# Nanobody mutations against Jannaschia acetolactate synthase

The target is acetolactate synthase from Jannaschia, possibly just one domain of it, and the binder is a 121-residue nanobody.

Target sequence: MIRVAALLLAVATPVVAQETIPSGQALVLWEVMWERIEGGGTQAVLRFIAPGVAREGGTVGPEAALTDLDWLCATHAVPLSRLPAARADSVVITMMDRPVPRGVTDPDATQYFGLYTIENGECSPEDY

Starting nanobody: QVQLVETGGGSVQAGDSLTLSCAASERLSRFIFIGWYRQVPGKEREPVAALSAGSGRANYADSVEGRFTISRDNAKNTMYLRMSSLKPEDTAVYYCAAATRRLGDPPEDYWGQGTQVTVSS

Predicted structure:
Amino acid sequence: MIRVAALLLAVATPVVAQETIPSGQALVLWEVMWERIEGGGTQAVLRFIAPGVAREGGTVGPEAALTDLDWLCATHAVPLSRLPAARADSVVITMMDRPVPRGVTDPDATQYFGLYTIENGECSPEDY
Amino acid sequence: QVQLVETGGGSVQAGDSLTLSCAASERLSRFIFIGWYRQVPGKEREPVAALSAGSGRANYADSVEGRFTISRDNAKNTMYLRMSSLKPEDTAVYYCAAATRRLGDPPEDYWGQGTQVTVSS
Repeated sequence: MIRVAALLLAVATPVVAQETIPSGQALVLWEVMWERIEGGGTQAVLRFIAPGVAREGGTVGPEAALTDLDWLCATHAVPLSRLPAARADSVVITMMDRPVPRGVTDPDATQYFGLYTIENGECSPEDY
Repeated sequence: QVQLVETGGGSVQAGDSLTLSCAASERLSRFIFIGWYRQVPGKEREPVAALSAGSGRANYADSVEGRFTISRDNAKNTMYLRMSSLKPEDTAVYYCAAATRRLGDPPEDYWGQGTQVTVSS
């Protein structure tokens, strides 16, 4: 009777922030920009393509899109802002159903925006 | 592991032009952005210019806009910074840097070793 000592390779997968965005929609980070804020500081602009928010054929409505924006700030913008190459004090997150250049109005496109400050690794939504 | 290598630094006179190159060990499309930073001794590194990988849009610091042009050659995995109308204030070590960010993975940045640019009056 051969007894093989079972090598217990407990593959402890680290708990990683999952790609489970609240709406379940697909997203692609399309454009990253930095803008200097008057008075000092840097604002990152993160612009995502999200076909799911389209007015026609989309499955993600306004409330779900706004919930997704908060999630993107916490799980995407905060970790990115800690990198020396990508440091930022605030962030604008844009979700567009199609590529819309910054500063261009496209009446057929759906866009959602969130403005956040990042303090102590946490997102604080800004109204205005 | 991603490697970035800068070349093209040197000493020039005010008003001259100089082109920096950044060769990456990976396709540039693997990054969310790639760009240039500079550092004067005793000061923090500051952003100079960057390209968004998706849109291809260039983003410049106010102090260099209109004088510097960032570009890329995807076939060579190389990014360039054409610096024209150079000023003594542009004297610094210039670093190429890039970042990756995929949902589900920790973001990482990568930096080159730096190349010196010196602009004499």

The site on the target combines a strand running from L29 to R36, a helical stretch bearing L72, H76, P79 and L80, and a loop from L83 to A86. It is largely hydrophobic, with an acid, E31, in the strand.

All structures and binding effects here are computed, and none is measured. Each variant is built on and compared with the incumbent, the best design so far. Numbering is sequential along each chain and follows no antibody scheme.

## I32L and A53I

Binder I32, in CDR1, rests against target L29 and L80, while binder A53, in CDR2, has no lasting contact. The double variant gains predicted affinity and becomes the incumbent.

The new L32 keeps only target L29, I53 remains out of contact, and binder F33 picks up target V32. These shifts do not clearly explain the gain, and neither mutation can be credited alone.

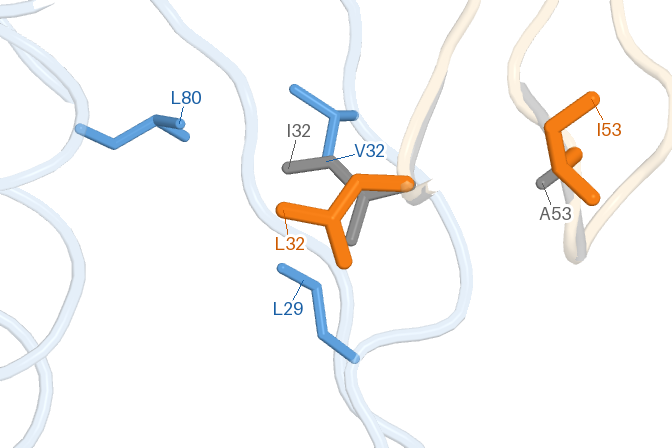
I32L and A53I near target L29, V32 and L80, with old side chains gray, new ones orange and target residues blue. Dashes in these pictures mark polar contacts in a single prediction; some don't hold up in repeat predictions, and the text doesn't count them.

## R101S

Binder R101, in CDR3, lies against target H76 and hydrogen-bonds to it and to the backbone of T75. The R101S variant shows improved binding in the model and is carried forward.

Serine keeps a hydrogen bond to H76. Binder L32 adds target V32 and L80, and binder L103 reaches target L27, although F33 loses V32. Removing a long, flexible side chain may let the neighboring hydrophobic residues settle closer.

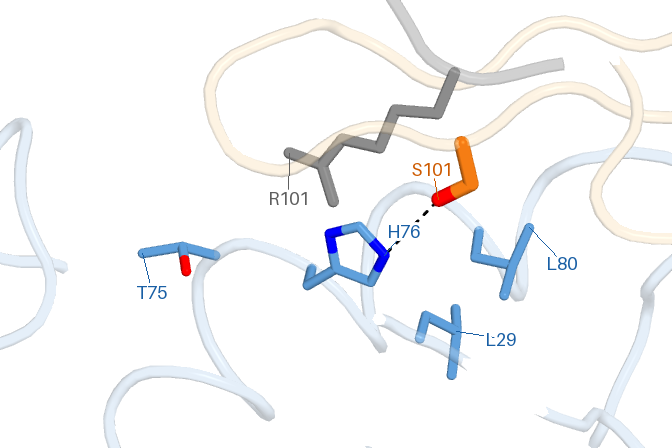
R101S with target L29, T75, H76 and L80.

## A99V and S101A

In CDR3, binder A99 grazes target L83, and S101 hydrogen-bonds to target H76. What the pair does to predicted binding is strengthen it, so both mutations join the incumbent.

V99 brushes target L80, L83 and A85, and A101 bonds to H76 through its backbone, needing no hydroxyl. Binder L103 gains target F48 and binder N59 gains M33, while F33 loses A85. A better hydrophobic fit is plausible, but the mutations' shares are unknown.

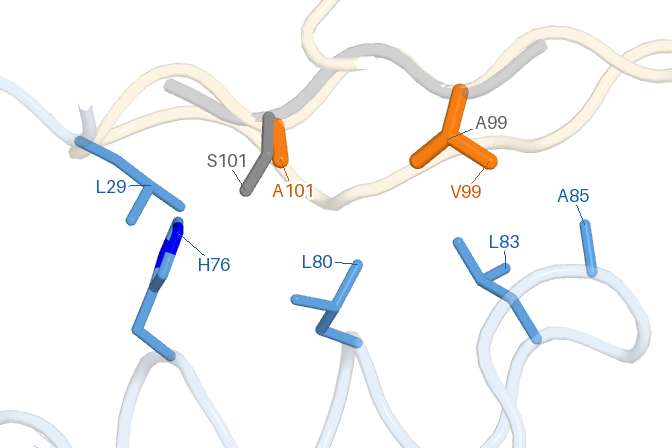
A99V and S101A with target L29, H76, L80, L83 and A85.

## S55I and L103G

Binder S55, in CDR2, sits against target W30 and E31 and hydrogen-bonds to E31. Binder L103, in CDR3, nestles among target L27, F48, L72 and H76. If both mutations were made, binding would probably be severely compromised, and the incumbent stands.

I55 still touches W30 and E31 but cannot make the side-chain hydrogen bond. G103 loses the whole hydrophobic cluster, and the bond from binder A101 to H76 also goes. Either mutation could be responsible.

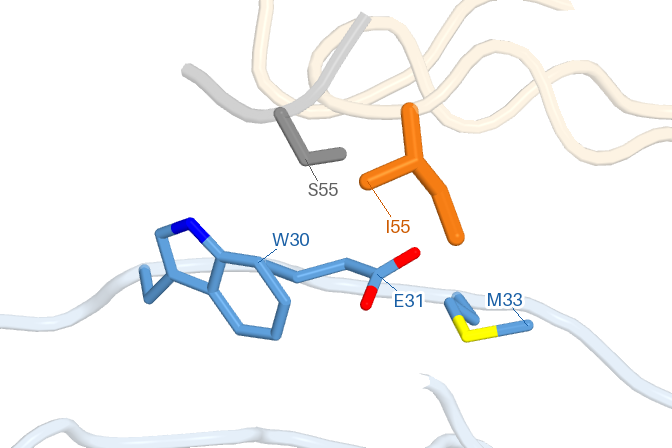
S55I with target W30, E31 and M33.

## S52T

Binder S52, in CDR2, touches target E31 and hydrogen-bonds to the backbone of V32. The S52T variant loses predicted affinity and is set aside.

Threonine keeps the bond and adds contact with V32, but binder N59 loses target M33. The space beside the strand may be too tight for an extra methyl group.

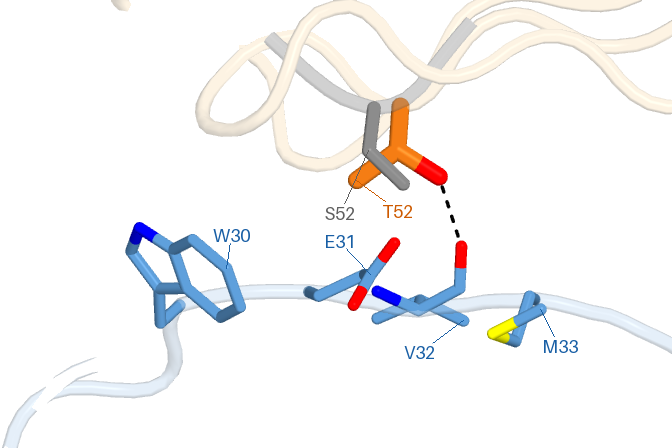
S52T with target W30, E31, V32 and M33.

## S52D

Aspartate replaces the same serine, beside target E31 and the V32 backbone. The S52D variant shows sharply reduced binding in the model and is dropped.

The backbone bond persists, but a negative charge now sits near E31. Binder L103 trades target F48 and L72 for W71, and A101 loses its bond to H76. Repulsion probably compounds the cost of a larger side chain.

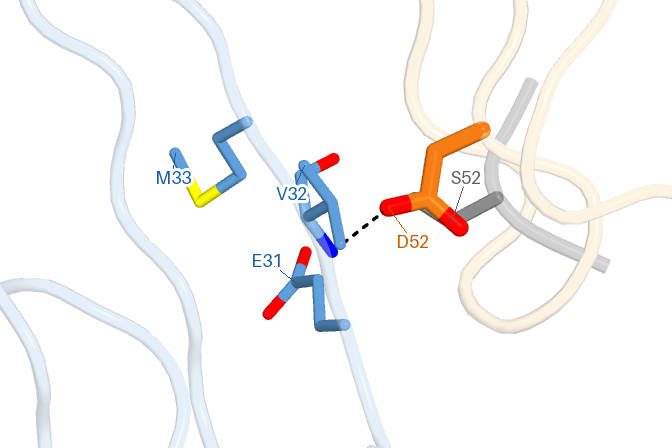
S52D with target E31, V32 and M33.

## L28I and S52I

Binder L28, in CDR1, has no stable target contact, while S52 touches target E31 and bonds to V32. What these mutations do to predicted binding is weaken it greatly, so neither is kept.

I28 stays out of contact. I52 meets target E31, V32 and W34 but has no hydrogen bond, and binder R57 and N59 lose their packing on the strand. Crowding at 52 would fit both earlier substitutions there, although L28I may contribute.

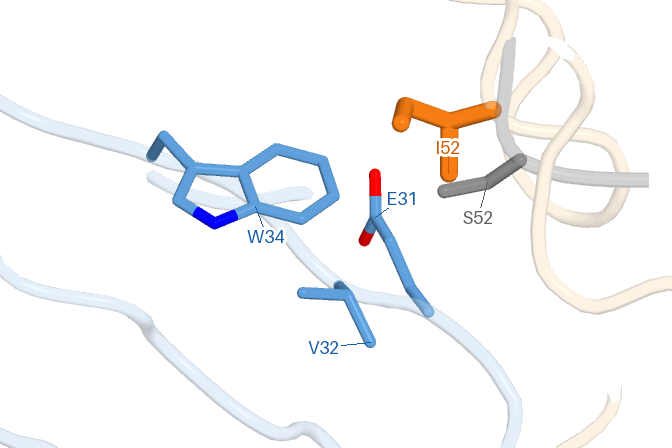
S52I with target E31, V32 and W34.

## G104Q and D109T

In CDR3, binder G104 makes no regular contact, whereas D109 lies against target L83 and A85 and hydrogen-bonds to the A85 backbone. If the two were changed together, binding would probably be badly compromised. The incumbent remains.

The model cannot place this variant reliably, so there are no new contacts to interpret. Threonine may fail to hold the target loop, or CDR3 may need glycine's flexibility.

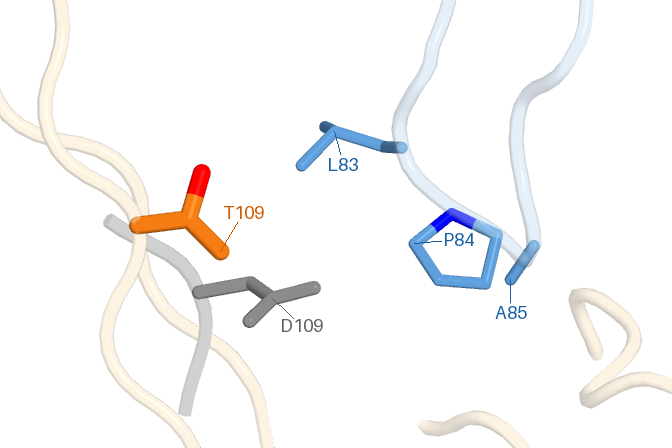
D109T with target L83, P84 and A85.

## S55N

Binder S55, which contacts target W30 and hydrogen-bonds to E31, now changes alone. The S55N variant loses much of its predicted affinity and is discarded.

Asparagine touches both residues but, like isoleucine, misses the hydrogen bond. Binder S52 loses target E31, R57 loses M33, and A101 loses its bond to H76. Polarity alone seems insufficient, and serine's short reach probably matters.

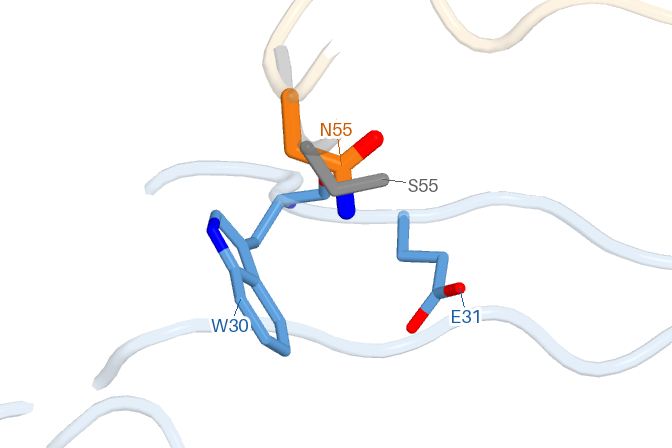
S55N with target W30 and E31.

## F33G

Binder F33, in CDR1, spans target W34 in the strand and A86 in the loop. The F33G variant shows far weaker computed binding and is not retained.

Glycine only skims W34. Binder V99 settles onto target A85, but R57, N59 and A101 each lose a contact. The ring likely fills space between strand and loop, supporting the surrounding interface.

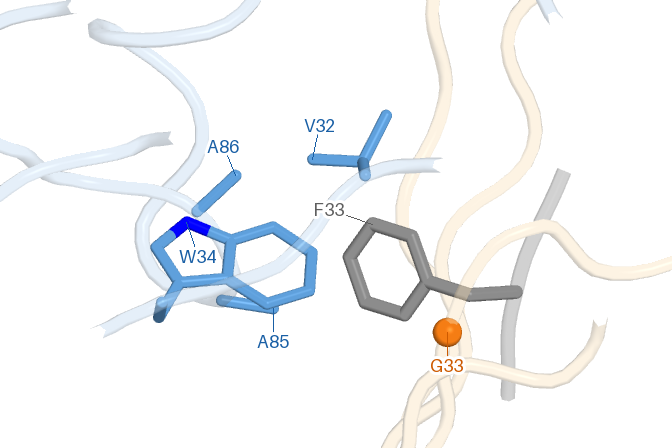
F33G with target V32, W34, A85 and A86.

## L32I

Binder L32 contacts target L29 and V32, and this mutation restores the starting isoleucine. What L32I does to predicted binding is leave it about as is, and the incumbent keeps leucine.

Isoleucine holds L29 and exchanges V32 for L80, so this hydrophobic patch appears to accept either isomer. That hints that A53I mattered in the first variant, though the background has since changed.

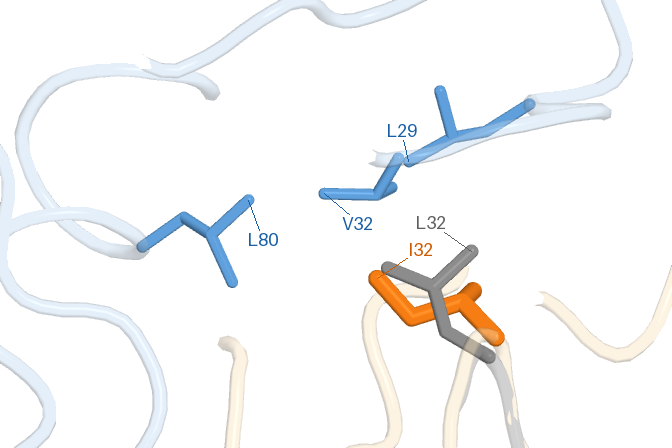
L32I with target L29, V32 and L80.

## N59Q

Binder N59, in CDR2, touches target M33 and hydrogen-bonds to the backbone of W34. If N59Q were made, binding would probably be improved, and this variant becomes the incumbent.

Glutamine keeps the bond and shifts its packing from M33 to W34, while binder G54 gains a backbone hydrogen bond to target W30. The extra methylene may let CDR2 align better along the strand.

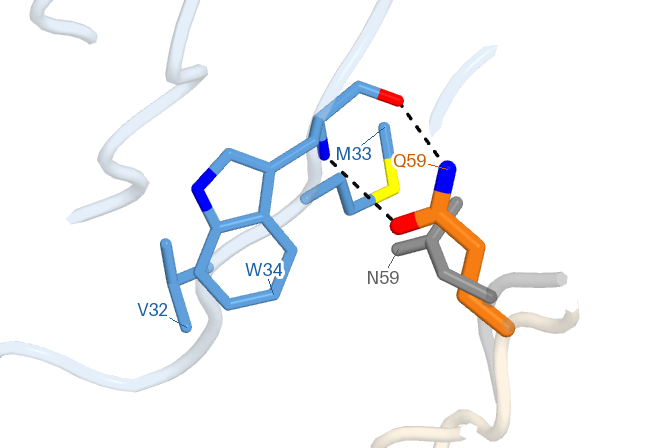
N59Q with target V32, M33 and W34.

## R57N

Binder R57, in CDR2, lies along target E31 and M33 and forms a salt bridge with E31. The R57N variant loses affinity in the model, so arginine stays.

Asparagine still touches and hydrogen-bonds to E31 but misses M33, and binder F33 loses target V32. A short, neutral amide apparently cannot replace arginine's charge and reach.

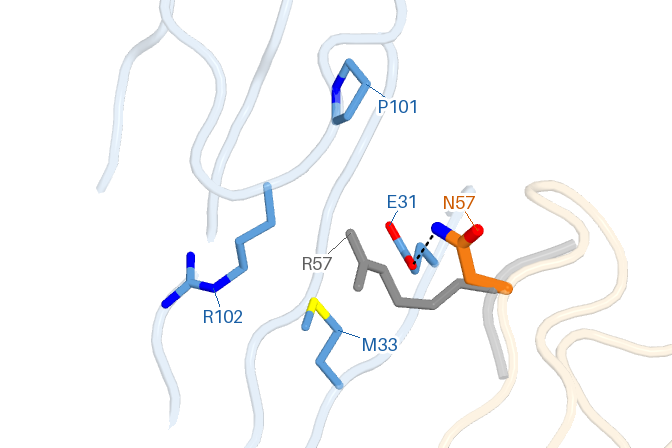
R57N with target E31, M33, P101 and R102.

## F33Y and L103R

Binder F33 contacts target V32, W34 and A86, and binder L103 contacts L27, F48, L72 and H76. The double variant shows greatly reduced predicted binding and goes no further.

No trustworthy binding arrangement emerges. Both mutations bring polar groups into mostly hydrophobic surroundings, and burying arginine could be especially costly, but their effects cannot be separated.

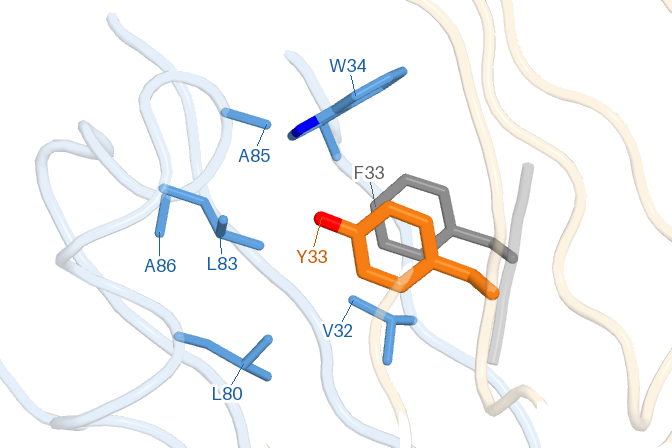
F33Y with target V32, W34, L80, L83, A85 and A86.

## Q59I

Binder Q59 rests on target W34 and hydrogen-bonds to its backbone. What Q59I does to predicted binding is weaken it substantially, leaving the incumbent in place.

Isoleucine touches target W34 and E35 but cannot make that bond. Backbone bonds from binder S55 to target W30 and from A101 to H76 also vanish, though binder P107 gains L83. The amide shared by asparagine and glutamine probably helps anchor CDR2.

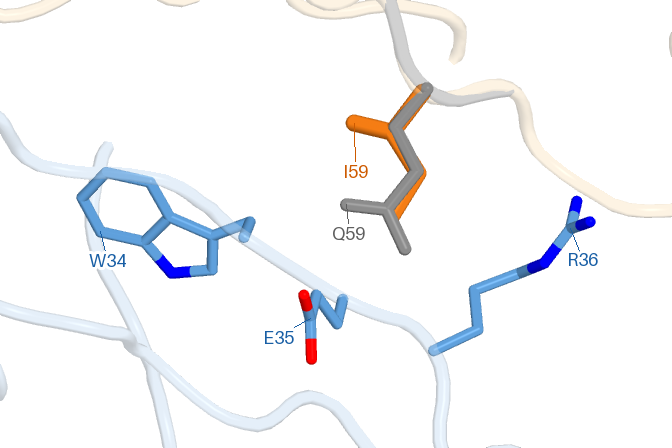
Q59I with target W34, E35 and R36, the old binder laid onto the new pose.

## F33W and E108D

Binder F33 sits among target V32, W34 and A86, while binder E108, in CDR3, only grazes L83. If both mutations were made, binding would probably be heavily compromised, so neither is adopted.

W33 keeps those partners and adds target L80, D108 still grazes L83, and binder Q59 loses its packing on W34. The contacts explain little of so large a drop. Tryptophan may be too bulky, but E108D cannot be excluded.

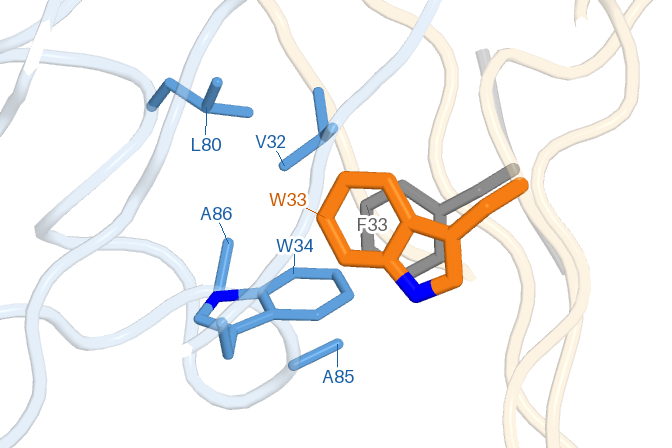
F33W with target V32, W34, L80, A85 and A86.

## S55F

Binder S55 touches target W30 and E31, bonding backbone to backbone with the first and through its hydroxyl to the second. The S55F variant suffers a large loss of predicted affinity and is passed over.

Phenylalanine adds target V100 and P101 but forfeits both bonds. Binder G54 loses its bond to W30, and F33 and Q59 lose packing, while P107 gains target L83. As with isoleucine and asparagine, a larger residue seems unable to reproduce serine's hold on E31.

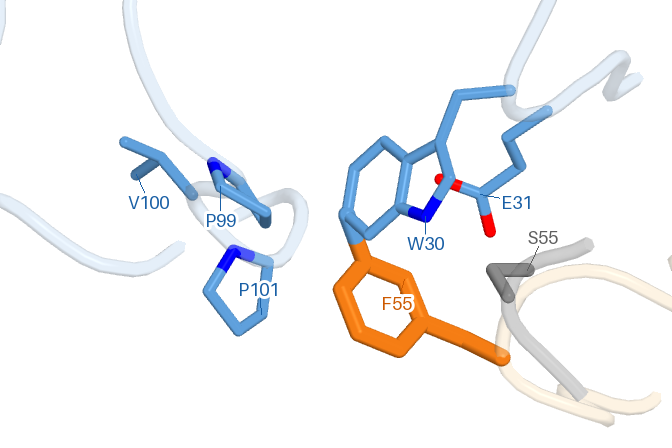
S55F with target W30, E31, P99, V100 and P101.

## G54M

Binder G54, in CDR2, makes a backbone hydrogen bond to target W30. The G54M variant shows essentially unchanged binding in the model, and the incumbent stands.

Methionine gives up the bond but lies against target V28 and W30, while binder F33 loses V32. The new packing may roughly offset the losses.

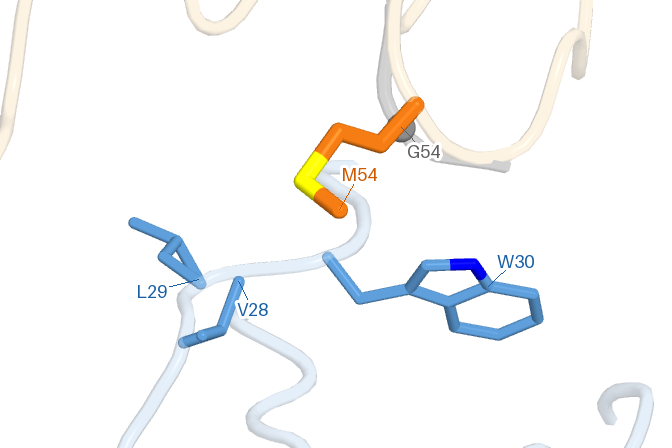
G54M with target V28, L29 and W30.

## The resulting design and what the target favors

The best design overall carries I32L, A53I, N59Q, A99V and R101A. It is predicted to bind far better than the starting nanobody, with a confidently modelled interface.

Final nanobody: QVQLVETGGGSVQAGDSLTLSCAASERLSRFLFIGWYRQVPGKEREPVAALSIGSGRAQYADSVEGRFTISRDNAKNTMYLRMSSLKPEDTAVYYCAAVTARLGDPPEDYWGQGTQVTVSS

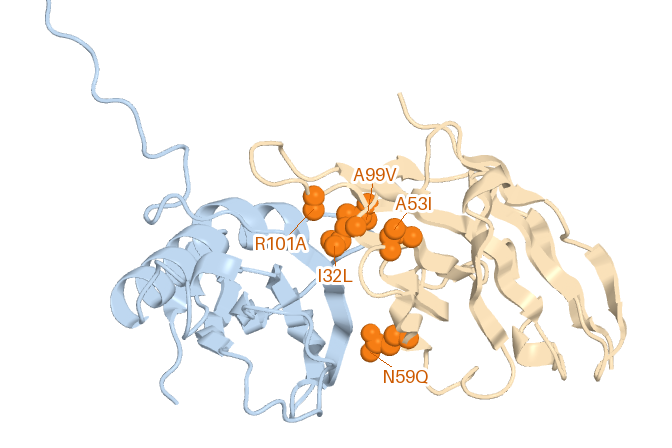
The whole final complex, target pale blue and binder pale orange, with side chains that differ from the start as orange spheres.

Along the target strand, the predictions favor precise polar contacts from CDR2: serine at binder 52 for the V32 backbone, serine at 55 for W30 and E31, arginine at 57 to pair with E31, and glutamine at 59 for the W34 backbone. Binder 54 tolerates methionine as well as glycine.

On the hydrophobic surface, they favor phenylalanine at binder 33, leucine or isoleucine at 32, and a small residue at 101 beside target H76. Binder L103 appears to suit the cluster around target L27, F48 and L72, and D109 the A85 backbone, though neither is mutated alone. Binder I53 and V99 likewise arrive only with partner mutations. Untested contacts complete the interface: binder Y37 and W111 at target A85, P107 at P79 and L80, and a salt bridge from D62 to R36.

The predictions argue against larger side chains at binder 52 or 55, an acid beside target E31, and removing the ring at 33, the arginine at 57 or the amide at 59. Added hydrophobic contact does not appear to compensate for losing the side-chain hydrogen bonds to the strand.